User: How can a nanobody hold on to a site that mixes greasy side chains with charged ones, which are costly to strip of water? The target is glucan 1,3-beta-glucosidase from Rotaria sp. Silwood1.

Target: MQGVNLGGWLVAENWMTKGSPAWNGVPDEIAHKGEYQTMQYLGHAKGDDQFKQHRDSYITEQDFHDISAAKMNTVRIPVGYWITGFDKSGGSDSNGWRMFAPNAINYLDRAIREWAPRNNLVVLISFHAAKGSQNGMDHSASSDPGKSHWGNYPENVRNTLDAVEWLARRYNGDAAFLGIGLLNEPSGIFFAL

Starting nanobody: DVQLVESGGGLVQAGGSLRLSCAASGFTFSSYFMYWGRQAPGKGREWVSFINPGGDGAAYASSVKGRFTISRDNAKNTLYLQMNNLKPEDTALYYCAKELRPGRAIGIASWGQGTQVTVSS

Predicted complex (target, then binder):
């Protein structure tokens, strides 16, 4: 199994996506912190549109075609906990997901249900930005799995379990759905699970 | 014609350092994410590090983070990997690579021939 990671798409990372409309009018020191701080700065009226433009253009079905033509069979799609549109964990920050731009789930739906099957690919969902990762987008902090503080906060564990269950139920009937991984890996090439 | 030529490999004792270079030609180097990967004997190719076109953002595999530093000189069309505190498990053929599409970081179009790094106990 050979595949690629679609980093910077549904979990936007400024250093990977310079020039994206997501960061238009955003000071570098805020953009470097990721989508949460950027949305806080822009507000939803402006930020929702900017992240929609990013999501619409950064990865398209043409990329799935090109990946398949390069003899890959799998794409891994990083998602953040906010993709579900809920947080039932019972913690004090149960509304934090609302800061992120909405509707990322629609892109994951199209990737799994339309783009991947049409291009003979399967999708591995990467649960990349768990609740409790401040700003969820600091890839370097997330790339050290031996030092995660996630498990020390029961509400974060509950949120992750709820989100994984919800995503698995949503896609269990989809032939291109390979599974869900909890490991944080940087963008680029990954090889066989 | 895309060309990626690695150099700087060799034999080094554990704890030592090496600096790899990758000379690039045949494409607009400064527009592309560039990668270092490696392949140990009997294993598949694994990614090591990659760096954005501007050189101000990079990521590392967990096995090398804190020990390896990727950098680039866009004026010289050269990619670098500084490898410090080398361990025997770092022994591999090291490749540089160019991404599939400029500025997208979603795949690899070309690999170099590789340069051998051997770390003795």
């Amino acid at each position: 199994m050979q595949g690629v990671n679609l980093g910077g798409w549904l979990v936007a990372e400024n250093w990977m996506t310079k020039g994206s409309p997501a960061w238009n009018g955003v000071p570098d020191e805020i953009a470097h912190k990721g989508e949460y701080q950027t949305m806080q700065y822009l507000g939803h009226a402006k930020g929702d549109d900017q992240f929609k433009q990013h999501r619409d253009s950064y990865i398209t079905e043409q990329d799935f075609h090109d990946i398949s033509a390069a003899k890959m069979n799998t794409v891994r799609i990083p998602v953040g906990y906010w993709i579900t549109g809920f947080d039932k964990s019972g913690g004090s920050d149960s509304n934090g997901w609302r800061m992120f731009a909405p509707n990322a789930i629609n892109y994951l739906d199209r990737a799994i249900r339309e783009w991947a099957p049409r291009n003979n690919l399967v999708v591995l969902i990467s649960f990349h930005a768990a609740k409790g990762s401040q700003n969820g987008m600091d890839h370097s902090a997330s790339s050290d799995p031996g030092k995660s503080h996630w498990g020390n906060y029961p509400e974060n564990v509950r949120n992750t379990l709820d989100a994984v269950e919800w995503l698995a139920r949503r896609y269990n009937g989809d032939a291109a759905f390979l599974g869900i991984g909890l490991l944080n890996e940087p963008s680029g090439i990954f090889f066989a699970l | 014609d895309v060309q990626l030529v690695e150099s700087g490999g060799g034999l080094v004792q554990a704890g030592g350092s090496l600096r790899l270079s990758c000379a690039a030609s045949g494409f607009t180097f400064s527009s592309y994410f560039m990668y270092w990967g490696r392949q140990a004997p009997g294993k598949g190719r694994e990614w090591v590090s990659f760096i954005n076109p501007g050189g101000d953002g990079a990521a590392y595999a967990s096995s090398v983070k804190g020990r390896f530093t990727i950098s680039r000189d866009n004026a010289k069309n050269t990619l670098y990997l500084q490898m410090n505190n080398l361990k025997p498990e770092d022994t591999a053929l090291y490749y540089c690579a160019k991404e599939l599409r400029p500025g997208r970081a979603i795949g690899i179009a070309s690999w170099g021939q590789g340069t051998q790094v051997t770390v003795s106990s």

Model: It has to cover nonpolar surface while giving buried polar groups new partners. The structures and binding changes here are computational predictions, not observations. Numbering runs sequentially along each chain, with no antibody scheme. Each trial is compared with the parent sequence, the best design so far.

User: In the binder's CDR2, Asn52 rests against target Trp15 and hydrogen-bonds to its backbone, while Gly57 grazes it. Does changing both to Val raise, lower or preserve binding?

Model: It lowers predicted binding sharply, leaving no reliable pose. Valine's side chain cannot form that hydrogen bond, though either substitution could be responsible.

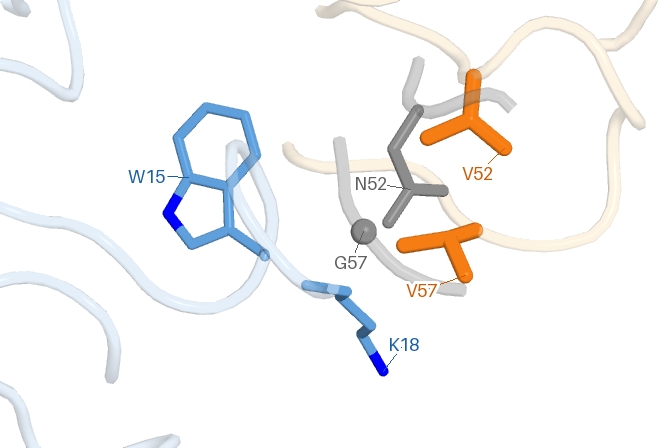
Asn52 to Val and Gly57 to Val near target Trp15 and Lys18, with old side chains gray, new ones orange and target residues blue. The close-ups each come from a single predicted structure, whose polar contacts are dashed; the text goes by what most predictions agree on, which may be fewer bonds.

User: Binder Ala58 skims target Trp15, and Ile106 in CDR3 lies against target Leu6 and Ile59. Any benefit from Ala58 to Phe with Ile106 to Tyr?

Model: None; the pair is a predicted liability. The binder's placement becomes uncertain, perhaps because one or both rings lack room.

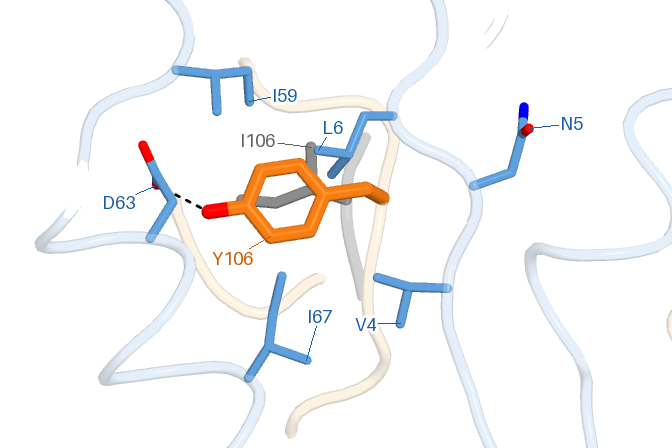
Ile106 to Tyr near target Leu6, Ile59 and Ile67.

User: Arg104 in CDR3 forms a salt bridge with target Asp63, and both leans on and hydrogen-bonds to target Tyr58. Does Arg104 to Leu strengthen binding?

Model: No, modelled binding gets much weaker. No dependable pose emerges, probably because leucine supplies neither the charge nor the side-chain hydrogen bond.

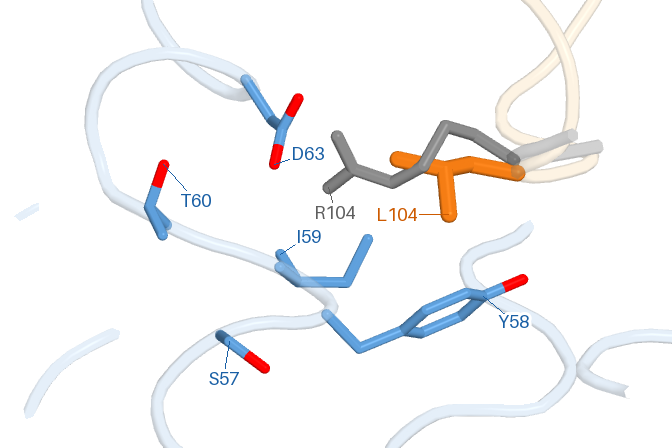
Arg104 to Leu near target Tyr58 and Asp63.

User: Is binding diminished when binder Asn52, the hydrogen-bond partner of target Trp15, becomes Trp?

Model: Yes, greatly diminished in the prediction, with no convincing pose. This lone substitution suggests that a small polar side chain suits the position beside the target backbone.

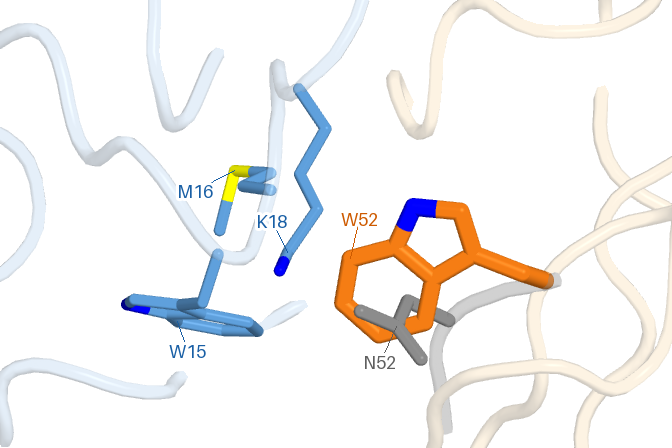
Asn52 to Trp near target Trp15, Met16 and Lys18.

User: In CDR3, Gly103 brushes target Met16 and Tyr58, and Ile108 brushes target Ile189. Are Gly103 to Asp and Ile108 to Pro worth making?

Model: Probably, yes. A gain is predicted, and both enter the parent sequence. Asp103 keeps the same faint contacts, and Pro108 just reaches target Met72. Binder Ile106 gains a backbone-to-backbone hydrogen bond with target Asn5, while the backbone of binder Arg104 loses its bond to target Tyr58. Both substitutions restrict backbone freedom and may settle the loop, but neither can be credited alone.

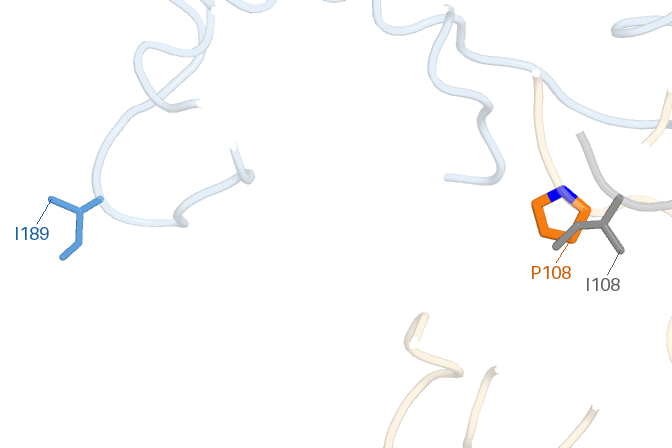
Ile108 to Pro near target Ile189.

User: Binder Ala105 lightly touches target Asn5, Gly7, Met16 and Tyr58. Does Ala105 to Tyr raise, lower or preserve binding?

Model: It lowers computed binding severely. Tyrosine presses against target Gly7 and Met16, and its backbone hydrogen-bonds to target Tyr58. Those contacts do not explain the drop, though the ring may crowd the loop.

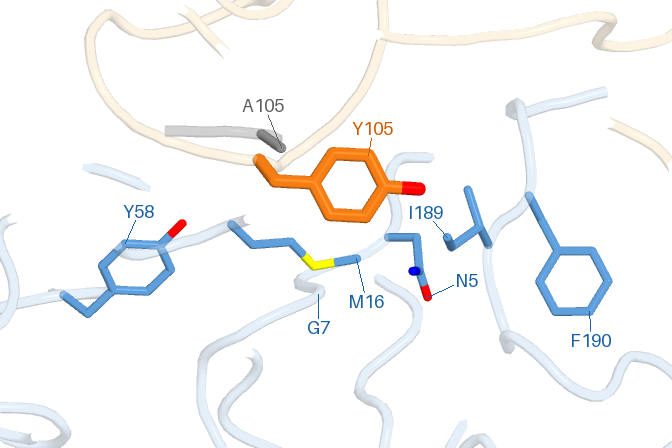
Ala105 to Tyr near target Gly7, Met16 and Tyr58.

User: Binder Arg104 now hydrogen-bonds to the backbones of target Ser57 and Tyr58, lies along Tyr58 and pairs with Asp63. Any benefit from Arg104 to Lys?

Model: Yes, a predicted benefit, and it is carried forward. Lysine keeps the Tyr58 and Asp63 interactions but drops the Ser57 bond. Binder Leu100 loses its packing with target Ile67, and binder Ile106 loses its packing with target Val4 and its bond to Asn5. A slimmer cation may fit better, but the contacts do not account for the gain.

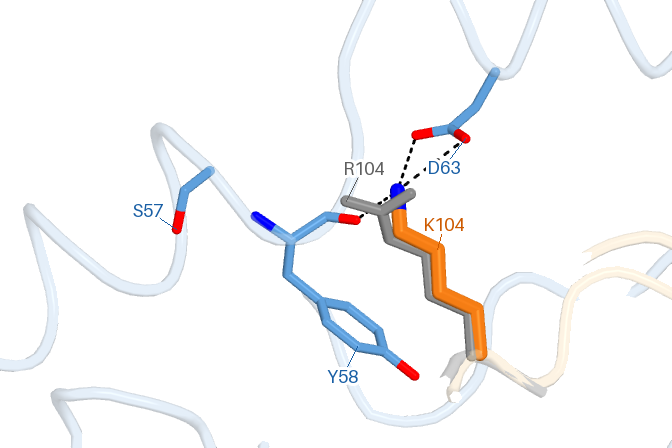
Arg104 to Lys near target Ser57, Tyr58 and Asp63.

User: Binder Ala58 grazes target Trp15, and Pro108 now sits against target Ile189. Does Ala58 to Thr with Pro108 to Phe strengthen binding?

Model: No, binding is expected to weaken. Thr58 only skims target Trp15 and Ser142, and Phe108 skims target Val4, Met72 and Ile189, although binder Ile106 gains contact with target Leu6. Losing proline's rigidity could matter, but so could the threonine.

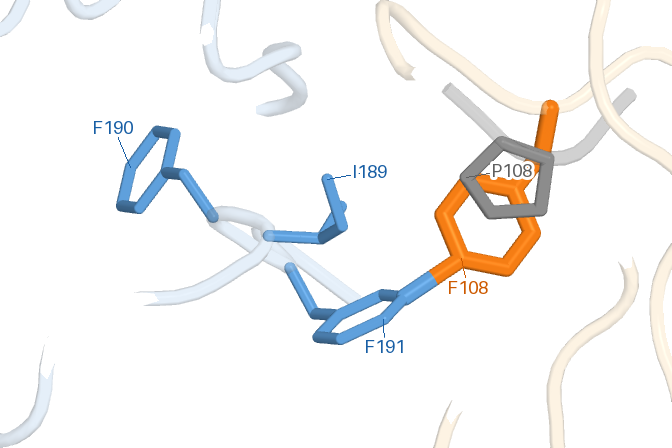
Pro108 to Phe near target Ile189, Phe190 and Phe191.

User: Arg101 in CDR3 forms a salt bridge with target Asp66. Is binding diminished in the Arg101 to Pro variant?

Model: Yes, a large loss is predicted, with no trustworthy pose. Proline removes the charge and constrains the backbone, and either could disrupt the loop's hold.

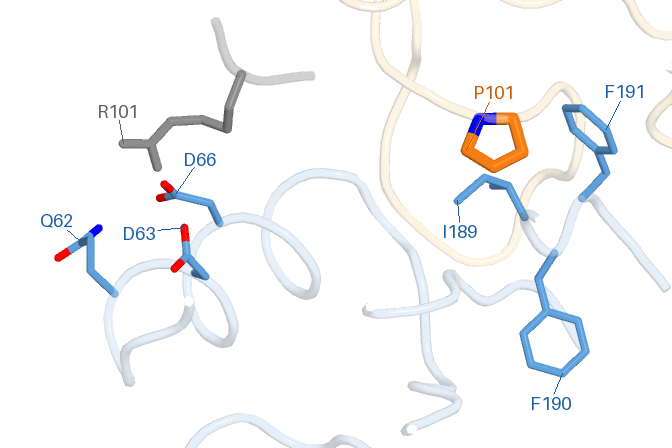
Arg101 to Pro, laid onto the earlier design's pose, near target Asp63 and Asp66.

User: At that same partner of target Asp66, is Arg101 to Lys worth it?

Model: Probably, yes. Predicted binding improves, and Lys101 joins the parent sequence. It forms salt bridges with both target Asp63 and Asp66 and rests against the latter. Its compact charged tip may sit more comfortably between the two carboxylates.

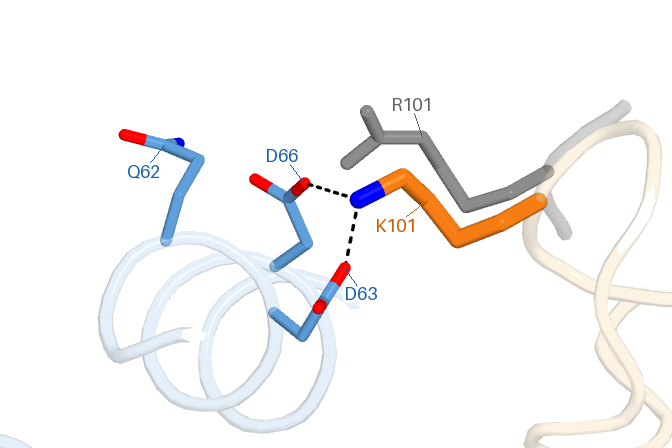
Arg101 to Lys near target Gln62, Asp63 and Asp66.

User: Binder Gly57 hardly contacts target Trp15. Does Gly57 to Arg raise, lower or preserve binding?

Model: It lowers modelled binding. Arginine lies against Trp15, but binder Asn52 loses its hydrogen bond to that residue's backbone, apparently a poor exchange.

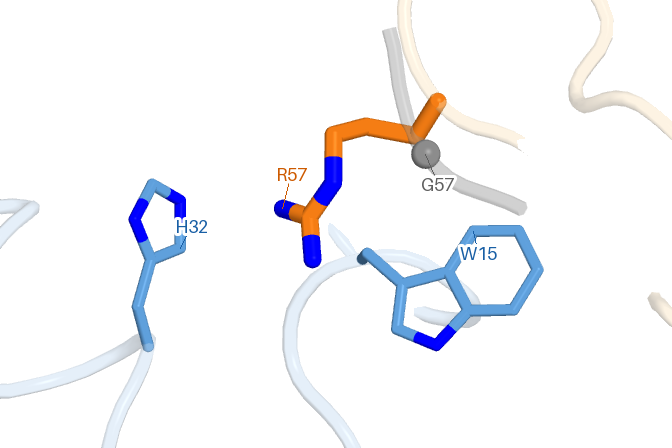
Gly57 to Arg near target Trp15 and His32.

User: Binder Lys104 engages target Tyr58 and Asp63, and Gly107 brushes target Val4. Any benefit from Lys104 to Glu with Gly107 to Ala?

Model: None; together they are a serious predicted liability, and no clear pose remains. Glutamate probably repels Asp63, consistent with leucine's poor showing here, but the alanine may contribute.

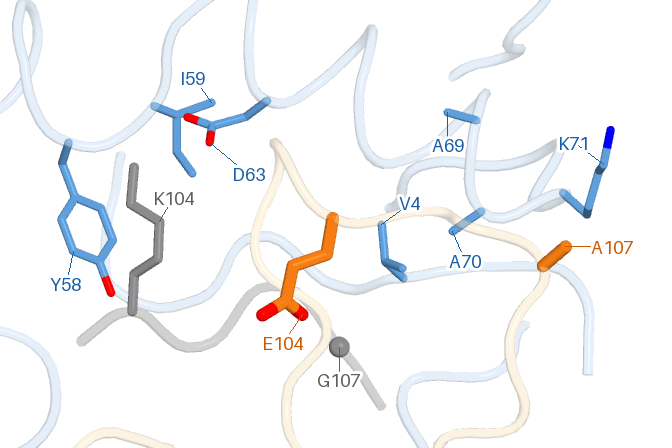
Lys104 to Glu and Gly107 to Ala, laid onto the earlier design's pose, near target Val4, Tyr58 and Asp63.

User: Back at binder Gly57, on the fringe of target Trp15, does Gly57 to Ala strengthen binding?

Model: No, computed binding gets weaker. Alanine meets Trp15, but binder Asn52 again loses its hydrogen bond, and binder Leu100 loses its packing with target Asp66. Even a methyl group seems to disturb CDR2.

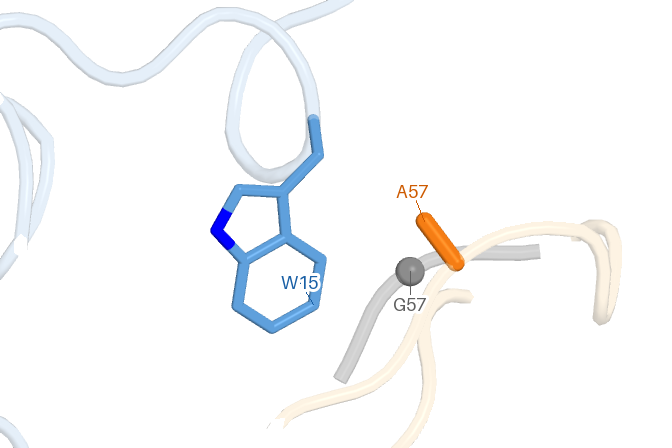
Gly57 to Ala beside target Trp15.

User: Binder Ile106 now nestles against target Val4, Asp63 and Ile67. Is binding diminished by Ile106 to Val?

Model: No, predicted binding is about the same, and the parent sequence keeps isoleucine. Valine contacts target Leu6 and Ile67, while binder Phe50 and Leu100 gain contacts with target Gly188 and Ala70, respectively. This largely nonpolar patch appears to accept either branched side chain.

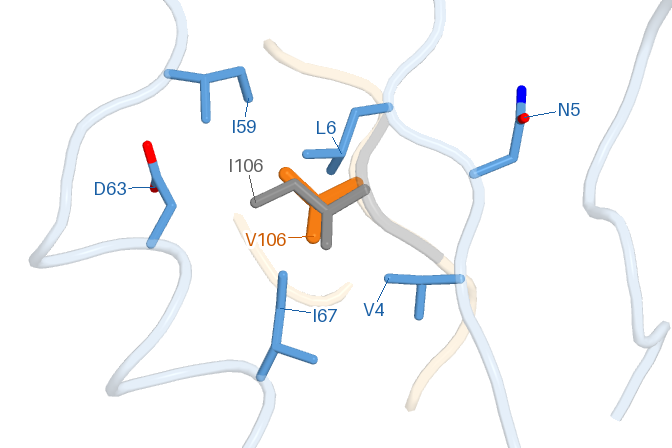
Ile106 to Val near target Val4, Leu6 and Ile67.

User: Given binder Gly57's glancing contact with target Trp15, is Gly57 to Phe worth it?

Model: Probably not; binding is predicted to fall. The ring settles against Trp15, but binder Asn52 loses both its packing and its hydrogen bond there, and binder Phe50 comes off target Met16. Three very different side chains cost the same bond, suggesting that the loop depends on glycine's small size or backbone freedom.

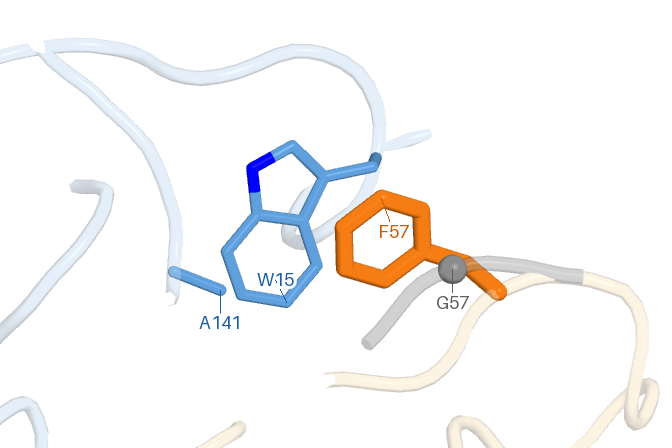
Gly57 to Phe near target Trp15 and Ala141.

User: Binder Ile106 touches target Asp63 as well as Val4 and Ile67. Does Ile106 to Arg raise, lower or preserve binding?

Model: It lowers predicted binding steeply. Arg106 forms a salt bridge with target Asp63, lies against it and Ile59, and hydrogen-bonds to the backbones of target Asn5 and Tyr58. However, binder Lys101 and Lys104 both lose their bridges to Asp63. The arginine probably competes with them while bringing charge into a greasy patch.

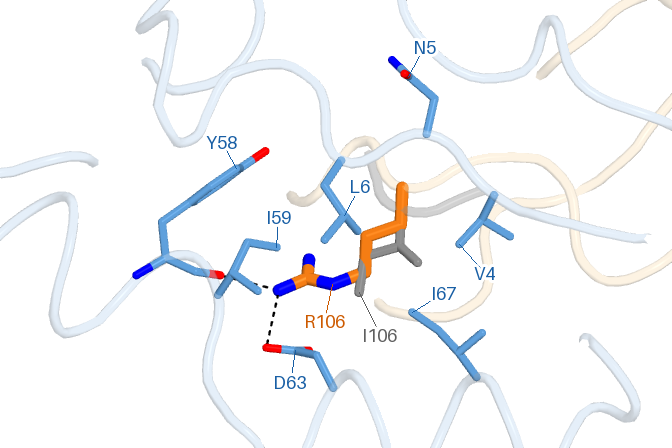
Ile106 to Arg near target Asn5, Tyr58, Ile59 and Asp63.

User: Which design comes out best overall?

Model: The one combining Arg101 to Lys, Gly103 to Asp, Arg104 to Lys and Ile108 to Pro. It is predicted to bind far better than the start, with moderate confidence in the modelled interface.

Final nanobody: DVQLVESGGGLVQAGGSLRLSCAASGFTFSSYFMYWGRQAPGKGREWVSFINPGGDGAAYASSVKGRFTISRDNAKNTLYLQMNNLKPEDTALYYCAKELKPDKAIGPASWGQGTQVTVSS

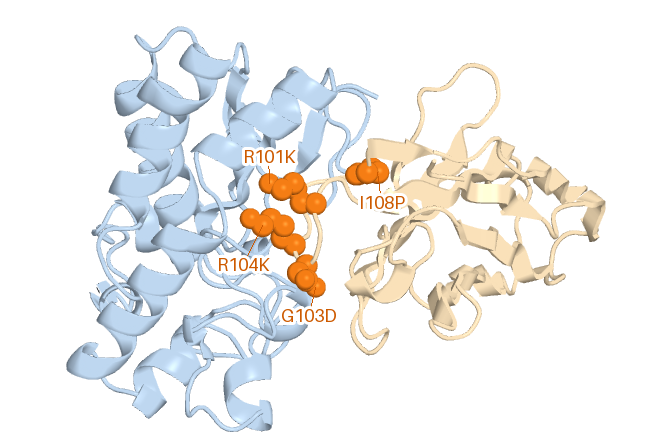
The whole final complex, with the target pale blue, the binder pale orange and side chains that differ from the start as orange spheres.

User: What does this target want from a binder?

Model: The predictions favor positive charges at binder positions 101 and 104, preferably lysines, facing target Asp63 and Asp66, with Lys104 also bonding to the backbone of target Tyr58. Nearby in CDR3, they favor small Ala105, Ile or Val at 106, and Asp103 together with Pro108.

Around target Trp15, they favor keeping binder Asn52 for its hydrogen bond and Gly57 to preserve it. Other modelled contacts are untested by substitution: binder Phe33 and Phe50 cover target Trp15 and Met16, binder Asp56 pairs with target Lys18, and framework Arg45 and Trp111 meet target Phe191.

They disfavor bulk at binder positions 52 and 105, a side chain at 57, losing either positive charge, and adding a rival cation at 106. A new contact can be a poor bargain when it displaces an existing hydrogen bond or salt bridge.